Target, an IPExxxVDY family protein from a Bacteroidota bacterium: MAKFTLDIEYDYDFNLIGLCCHARDYKICWSINNYLGFDFTRQDNLKLITKVSTSEFSFFYYEDEDAQQEYSLISNRGTGGLLLPEQKQADYFLKLSGPVSNKQMERLIGKLKELDIIITAFPIEVEHLKSKQNLLLE

Starting design, a 66-residue minibinder: SLTEEEKRRMRELMIELIRMLYEGEFDAEFERKYEELKRLYHKGGANEELERLFEEFLEAYYEVYR

This is the structural model for those sequences.
Amino acid sequence: MAKFTLDIEYDYDFNLIGLCCHARDYKICWSINNYLGFDFTRQDNLKLITKVSTSEFSFFYYEDEDAQQEYSLISNRGTGGLLLPEQKQADYFLKLSGPVSNKQMERLIGKLKELDIIITAFPIEVEHLKSKQNLLLE
Amino acid sequence: SLTEEEKRRMRELMIELIRMLYEGEFDAEFERKYEELKRLYHKGGANEELERLFEEFLEAYYEVYR
């Protein structure tokens, strides 16, 4: 007997940028907003729940409705560890969902590197991350 | 780069903006002061005291208002 189930396929079709930055979350948020013209606002912390603990990570969100793009700025360092342990060199992630070209991504990374508080910024291949389910924010 | 008078103005703005945040004064005066603070900060040359105050302001700003 065939069983029909609703398959919820997790969507990993987004771009991810790692940020190396010693500044606190509200400073990097402000700097990005003012330099790139974004409007990130603080959200409730992202919670990663395990059997032994809850880890909380700073979370800011911005939607560009005209471009059909959604941005999330997320701390890699939480109260109980790293959001993505395989990317321990990153202090923050910038997640971008929606239509964006490779050239637009290169330009975004270049602009992020121009901020004096950002040590470096680099693209991350989401497909190869073992912890990528932690980036599913809804 | 910031002059000494502009540094004093920036300090005064941040003190007042922090007060306004915690007293819930989110009116046109808040926005004018915030825009002035942004202009001054972008000139560069803030000293350690001003950077520390700016971080205090930003923490309050995102905790209370945004």

The site centers on a helical stretch of the target that displays Tyr26, Lys27 and Trp30, with Asp39 to Arg42 in a loop beyond it. The binder meets it with its second and third helices and its last residue. None of these binders has been made or tested; all structures and binding effects are computed.

In the first trial, which way does predicted affinity move on changing binder phenylalanine 54 to tryptophan? Sharply downward. Phe54, on the third helix, lies against target Lys27 and Trp30, and with tryptophan there the complex cannot be modelled reliably. The larger double ring probably does not fit the space.

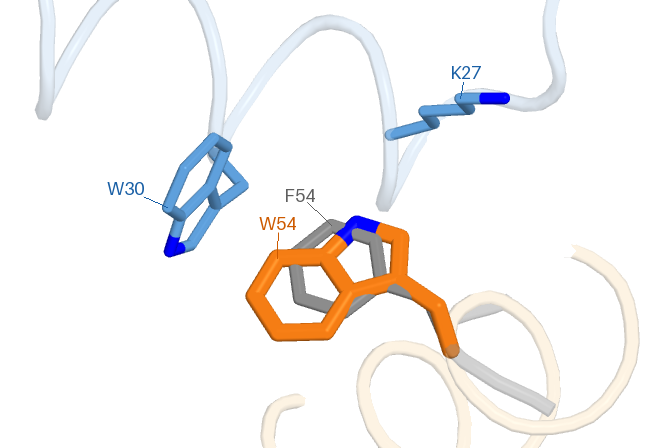
Phenylalanine 54 to tryptophan beside target Lys27 and Trp30, with the old side chain gray, the new one orange and target residues blue. These views use one predicted model apiece and draw its polar contacts as dashes; the text follows the consensus of the predictions, so the two can differ.

Would changing binder glutamate 51 to alanine and arginine 66 to histidine disrupt predicted binding? Yes, severely. Glu51, on the third helix, forms a salt bridge with target Lys27. The terminal Arg66 forms another with target Asp39, and its backbone hydrogen-bonds to that of target Arg42. The variant has no dependable binding position. Lost charge pairing is a plausible cause, though the replacements cannot be judged separately.

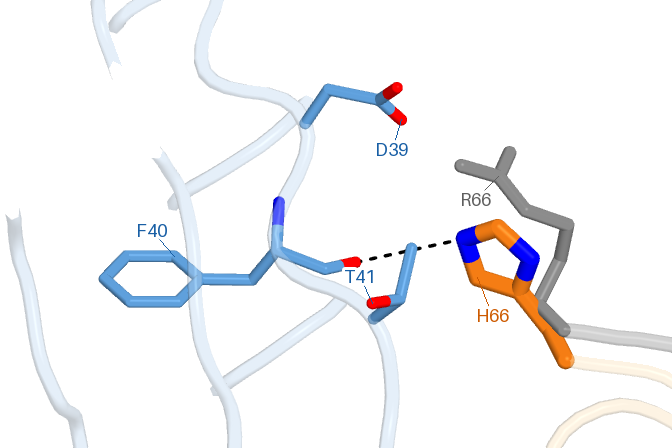
Arginine 66 to histidine, near target Asp39, Phe40 and Thr41.

Is the binder expected to hold more tightly or more loosely with lysine 38 changed to leucine? Much more loosely. Lys38, on the second helix, rests against target Trp30, and the variant finds no convincing placement. Lysine can lay a long, flexible chain along an aromatic ring, which branched, uncharged leucine may be unable to imitate.

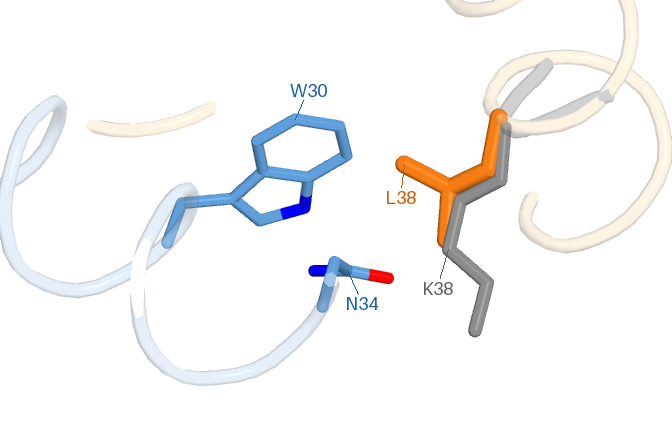
Lysine 38 to leucine, overlaid on the earlier pose, with target Trp30 and Asn34.

What is the direction of any predicted change in binding with binder glutamate 55 to aspartate and tyrosine 62 to phenylalanine? Upward: binding improves. Both sit on the third helix. The shorter Asp55 keeps the salt bridge to target Lys27. Phe62 gives up tyrosine's hydrogen bond to target Asn33, but still touches target Tyr26, Cys29 and Trp30 and adds Phe60. Binder His42 also gains packing and a hydrogen bond with target Tyr35. A nonpolar ring may suit the largely aromatic surroundings of position 62, although either replacement could be responsible. Both are carried forward.

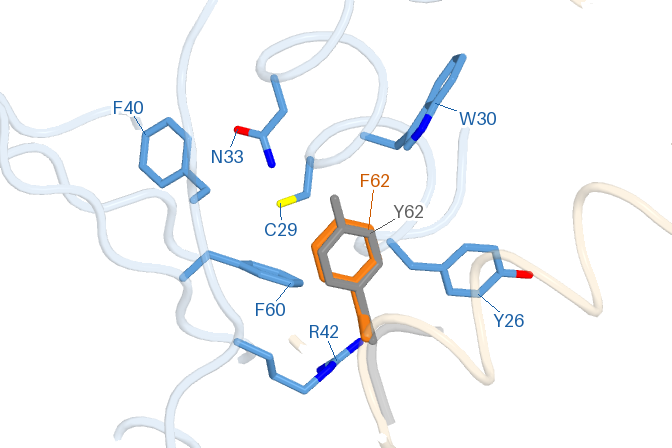
Tyrosine 62 to phenylalanine, among target Tyr26, Cys29, Trp30, Asn33 and Phe60.

Where does computed affinity go with binder phenylalanine 62 to leucine and arginine 66 to histidine? Downward, compared with the best design so far. Leu62 reaches only target Tyr26, and His66 makes no lasting contact in place of arginine's hold on the target loop. The second helix also rearranges its contacts: binder Tyr41 leaves target Trp30, while binder Lys38 gains target Asn34. Both new side chains seem too short for their former partners.

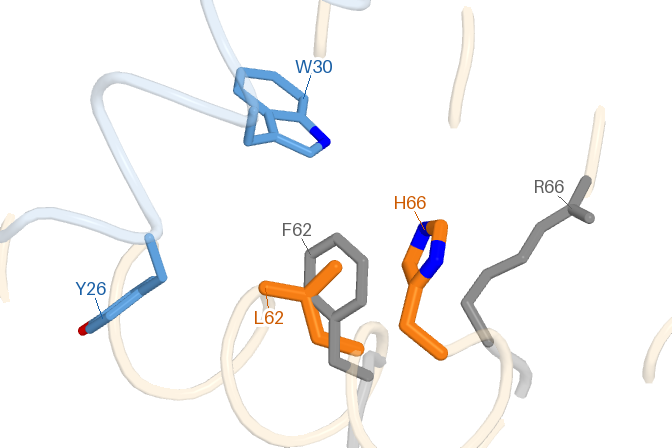
Phenylalanine 62 to leucine and arginine 66 to histidine, with the old binder overlaid on the new pose, beside target Tyr26 and Trp30.

Would changing binder serine 1 to methionine, leucine 2 to methionine and methionine 14 to leucine harm predicted binding? No, it enhances it. None of these positions, at the amino terminus and in the first helix, steadily touches the target before or after, and binder His42 even loses its hydrogen bond to target Tyr35. The contacts do not explain the gain. All three replacements are kept.

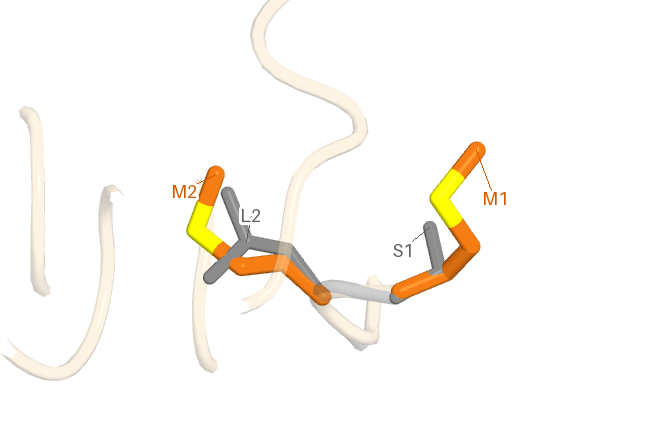
Serine 1 to methionine and leucine 2 to methionine, with no target residue close enough to draw.

Does binder tyrosine 41 to phenylalanine, together with glutamate 59 to aspartate, give tighter or looser modelled binding? Far looser than the best design so far. Phe41, on the second helix, still leans on target Trp30. Position 59, on the third, trades packing on target Tyr26 for a salt bridge with target Arg24. Elsewhere, binder Asp55 loses its salt bridge to target Lys27, binder His42 its hydrogen bond to target Asn34, and binder Arg66 its contact with target Thr41. The new charge pair apparently cannot compensate.

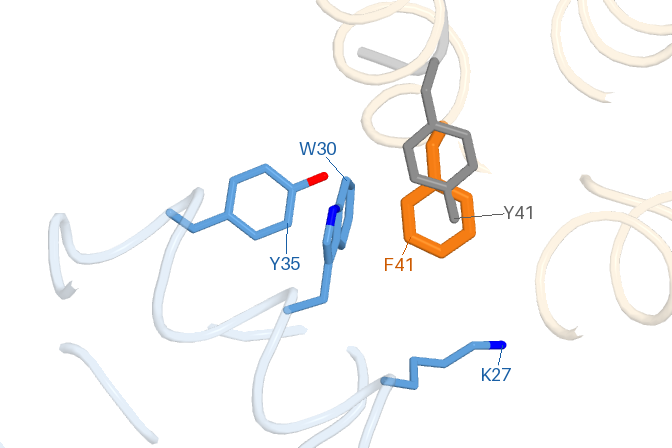
Tyrosine 41 to phenylalanine, near target Lys27, Trp30 and Tyr35.

How does predicted binding respond to binder histidine 42 to serine, phenylalanine 62 to methionine and arginine 66 to tryptophan? It deteriorates greatly. Ser42, on the second helix, keeps the hydrogen bond to target Asn34 but has no ring to set against target Tyr35. Met62 retains target Tyr26 and Trp30 while losing Cys29 and Phe60. Trp66 leaves target Thr41 for Cys29, Arg42 and Phe60. Blame cannot be divided, but methionine, like leucine, covers less of the site than a ring at position 62.

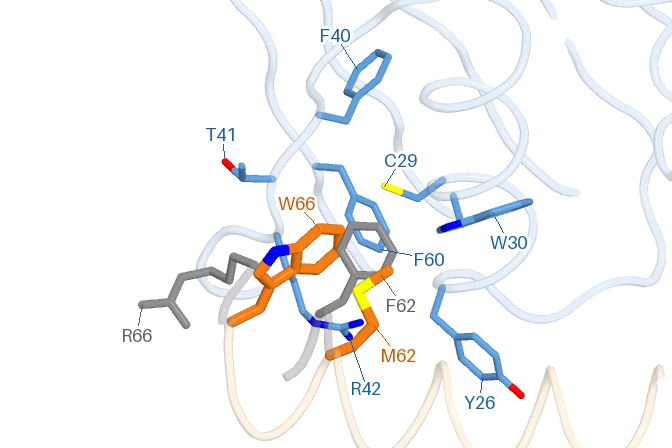
Phenylalanine 62 to methionine and arginine 66 to tryptophan, with target Tyr26, Cys29, Trp30, Arg42 and Phe60.

Which way does expected affinity move with binder aspartate 55 to tyrosine and glutamate 59 to phenylalanine? Steeply downward. Both new rings touch target Tyr26, as the acids did, and Tyr55 adds target Arg24. However, the salt bridge from position 55 to target Lys27 disappears, as does binder Phe54's contact with that lysine. Binder Tyr41 gains a hydrogen bond to it, yet this positively charged edge of the target seems to prefer acids to bulky rings.

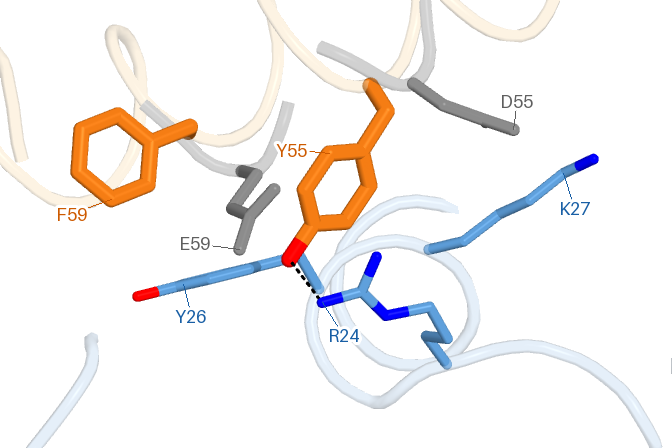
Aspartate 55 to tyrosine and glutamate 59 to phenylalanine, beside target Arg24, Tyr26 and Lys27.

Would changing binder valine 64 to leucine upset predicted binding? No, it improves on the best design so far. Neither side chain, near the end of the third helix, has a persistent target contact. Leucine generally favors helices more than valine does, so it may steady the segment bearing binder Phe62 and Arg66, but the contacts offer no explanation. Leu64 is carried forward.

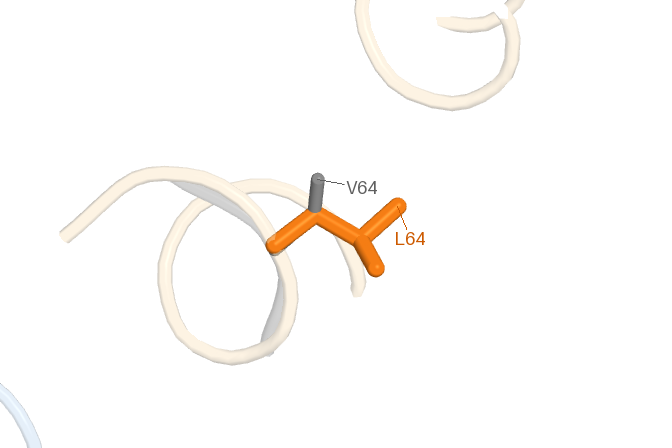
Valine 64 to leucine, with no target residue near enough to show.

Is binding predicted to tighten or loosen with binder leucine 21 to isoleucine and histidine 42 to arginine? It loosens a great deal. Position 21, in the first helix, stays out of the interface, and Arg42 on the binder reproduces histidine's contacts with target Asn34 and Tyr35. Binder Glu59 gains a salt bridge to target Arg24, while binder Asp55 slips off target Tyr26 and binder Arg66 off target Thr41. These modest shifts do not readily account for so large a drop.

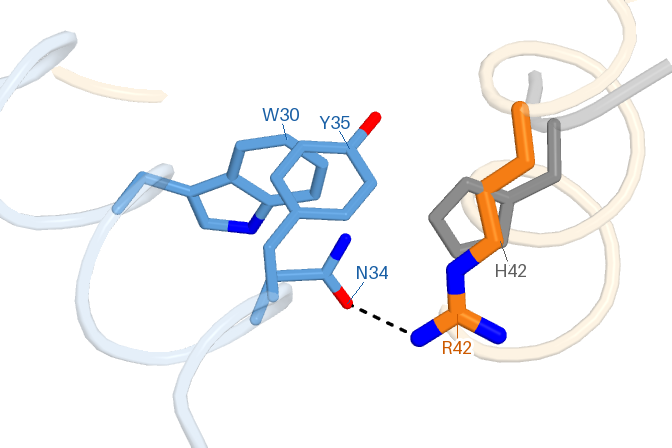
Histidine 42 to arginine, near target Trp30, Asn34 and Tyr35.

In what direction, if any, does computed binding change with binder tyrosine 34 to lysine and glutamate 51 to arginine? Strongly downward. Binder Tyr34, on the second helix, hydrogen-bonds to target Trp30, which lysine only grazes. Arg51 loses the salt bridge to target Lys27, and their like charges probably repel. Binder Phe57 picks up target Trp30, but binder Tyr41 loses it, and binder His42 parts from target Asn34 and Tyr35.

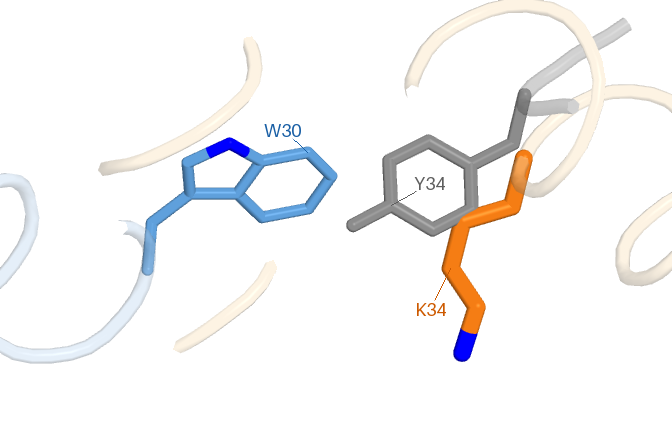
Tyrosine 34 to lysine, beside target Trp30.

Where does predicted affinity go with binder tyrosine 41 to phenylalanine alone? Far down. The ring still meets target Trp30, and the only contact lost is between binder Asp55 and target Tyr26. Removing the hydroxyl is therefore enough for a large predicted loss, and could explain the earlier result with Asp59. Why it matters is unclear, since it has no steady hydrogen bond to the target in the best design so far.

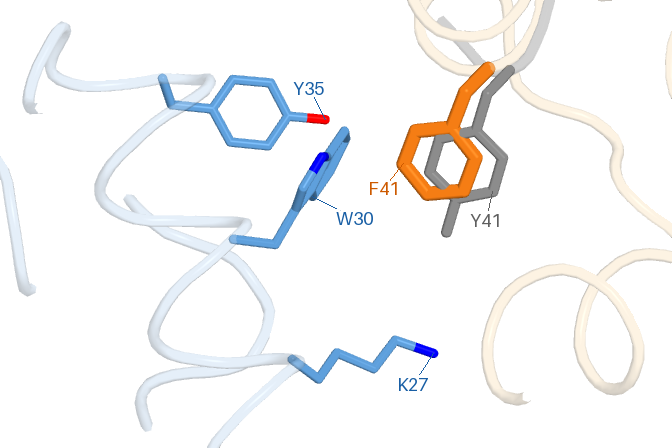
Tyrosine 41 to phenylalanine on its own, with target Lys27, Trp30 and Tyr35.

Would binder lysine 38 to glutamine plus leucine 58 to proline disrupt modelled binding? Yes, badly. Lys38 touches target Trp30, and Leu58, midway along the third helix, nestles against target Tyr26, Lys27 and Trp30. No trustworthy complex emerges. Proline lacks the backbone hydrogen a helix needs and probably distorts this one, while glutamine, like leucine earlier, lacks lysine's length and charge.

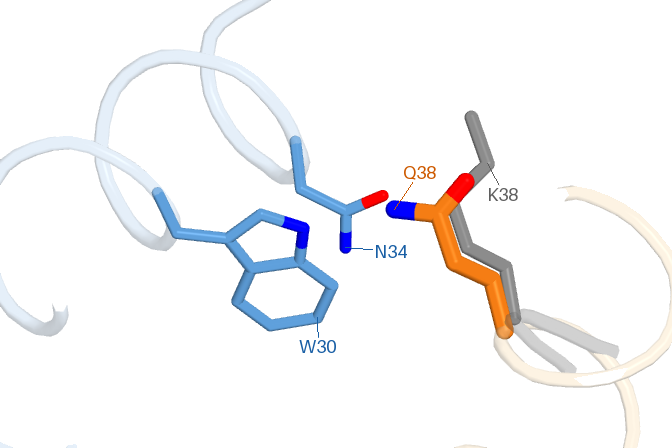
Lysine 38 to glutamine, overlaid on the earlier pose, near target Trp30 and Asn34.

Is the expected grip tighter or looser with binder leucine 58 to glutamate? Much looser, and the binder's position on the target becomes uncertain. Glutamate suits helices, so the likelier problem is putting a charge where leucine supplies nonpolar packing against target Tyr26, Trp30 and the carbon chain of Lys27.

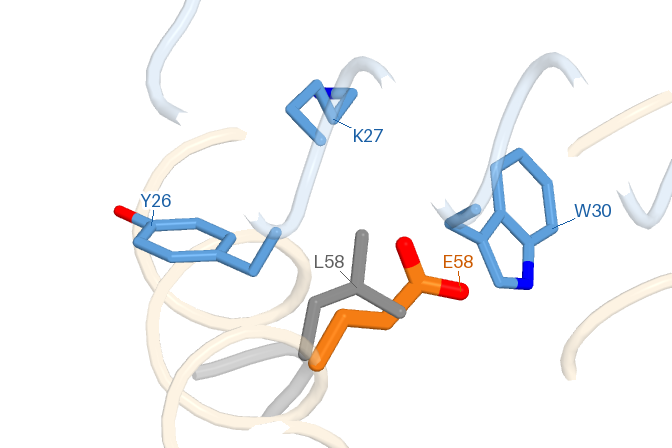
Leucine 58 to glutamate, placed on the earlier pose, among target Tyr26, Lys27 and Trp30.

What happens to predicted binding with binder glutamate 51 to methionine, glutamate 59 to proline and arginine 66 to serine? It falls heavily, leaving no credible bound arrangement. Methionine and serine cannot form the salt bridges to target Lys27 and Asp39, and proline puts a helix breaker where glutamate touched target Tyr26. Any of these could contribute.

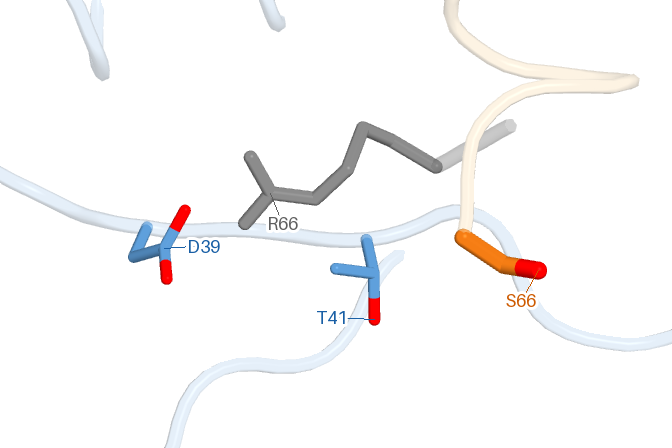
Arginine 66 to serine, superimposed on the earlier pose, with target Asp39 and Thr41.

The best design overall comes from the valine 64 trial and carries Met1, Met2, Leu14, Asp55, Phe62 and Leu64: MMTEEEKRRMRELLIELIRMLYEGEFDAEFERKYEELKRLYHKGGANEELERLFDEFLEAYFELYR

It is predicted to bind far better than the start, with a confidently modelled interface that also pairs binder Glu63 with target Arg42.

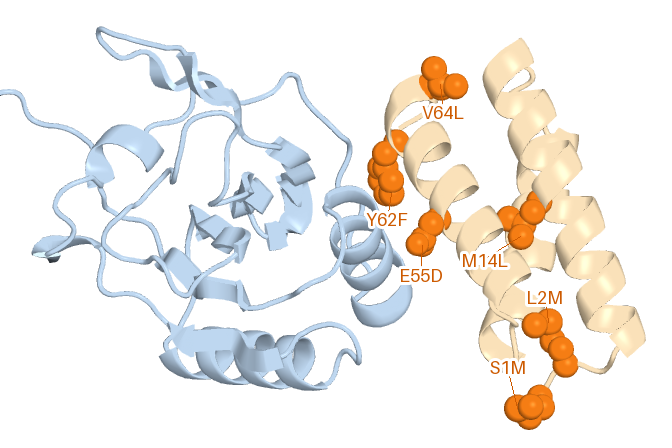
The final complex, with the target pale blue, the binder pale orange and side chains that differ from the start as orange spheres.

The predictions favor a binder that closely surrounds target Trp30, using Tyr34 for a hydrogen bond and Lys38, Tyr41, Phe54 and Leu58 for packing. Single replacements support the last four most directly: lysine over leucine at 38, a retained hydroxyl at 41, phenylalanine over tryptophan at 54 and a nonpolar side chain at 58. Evidence from combined replacements is less certain, but favors binder acids at 51 and 55 for target Lys27, Glu59 against target Tyr26, a phenylalanine at 62 reaching target Cys29 and Phe60, His42 beside target Asn34 and Tyr35, and Arg66 for target Asp39. Positions away from the interface can also help. The predictions argue against lost or reversed charges, prolines in the third helix, and extra bulk near target Lys27.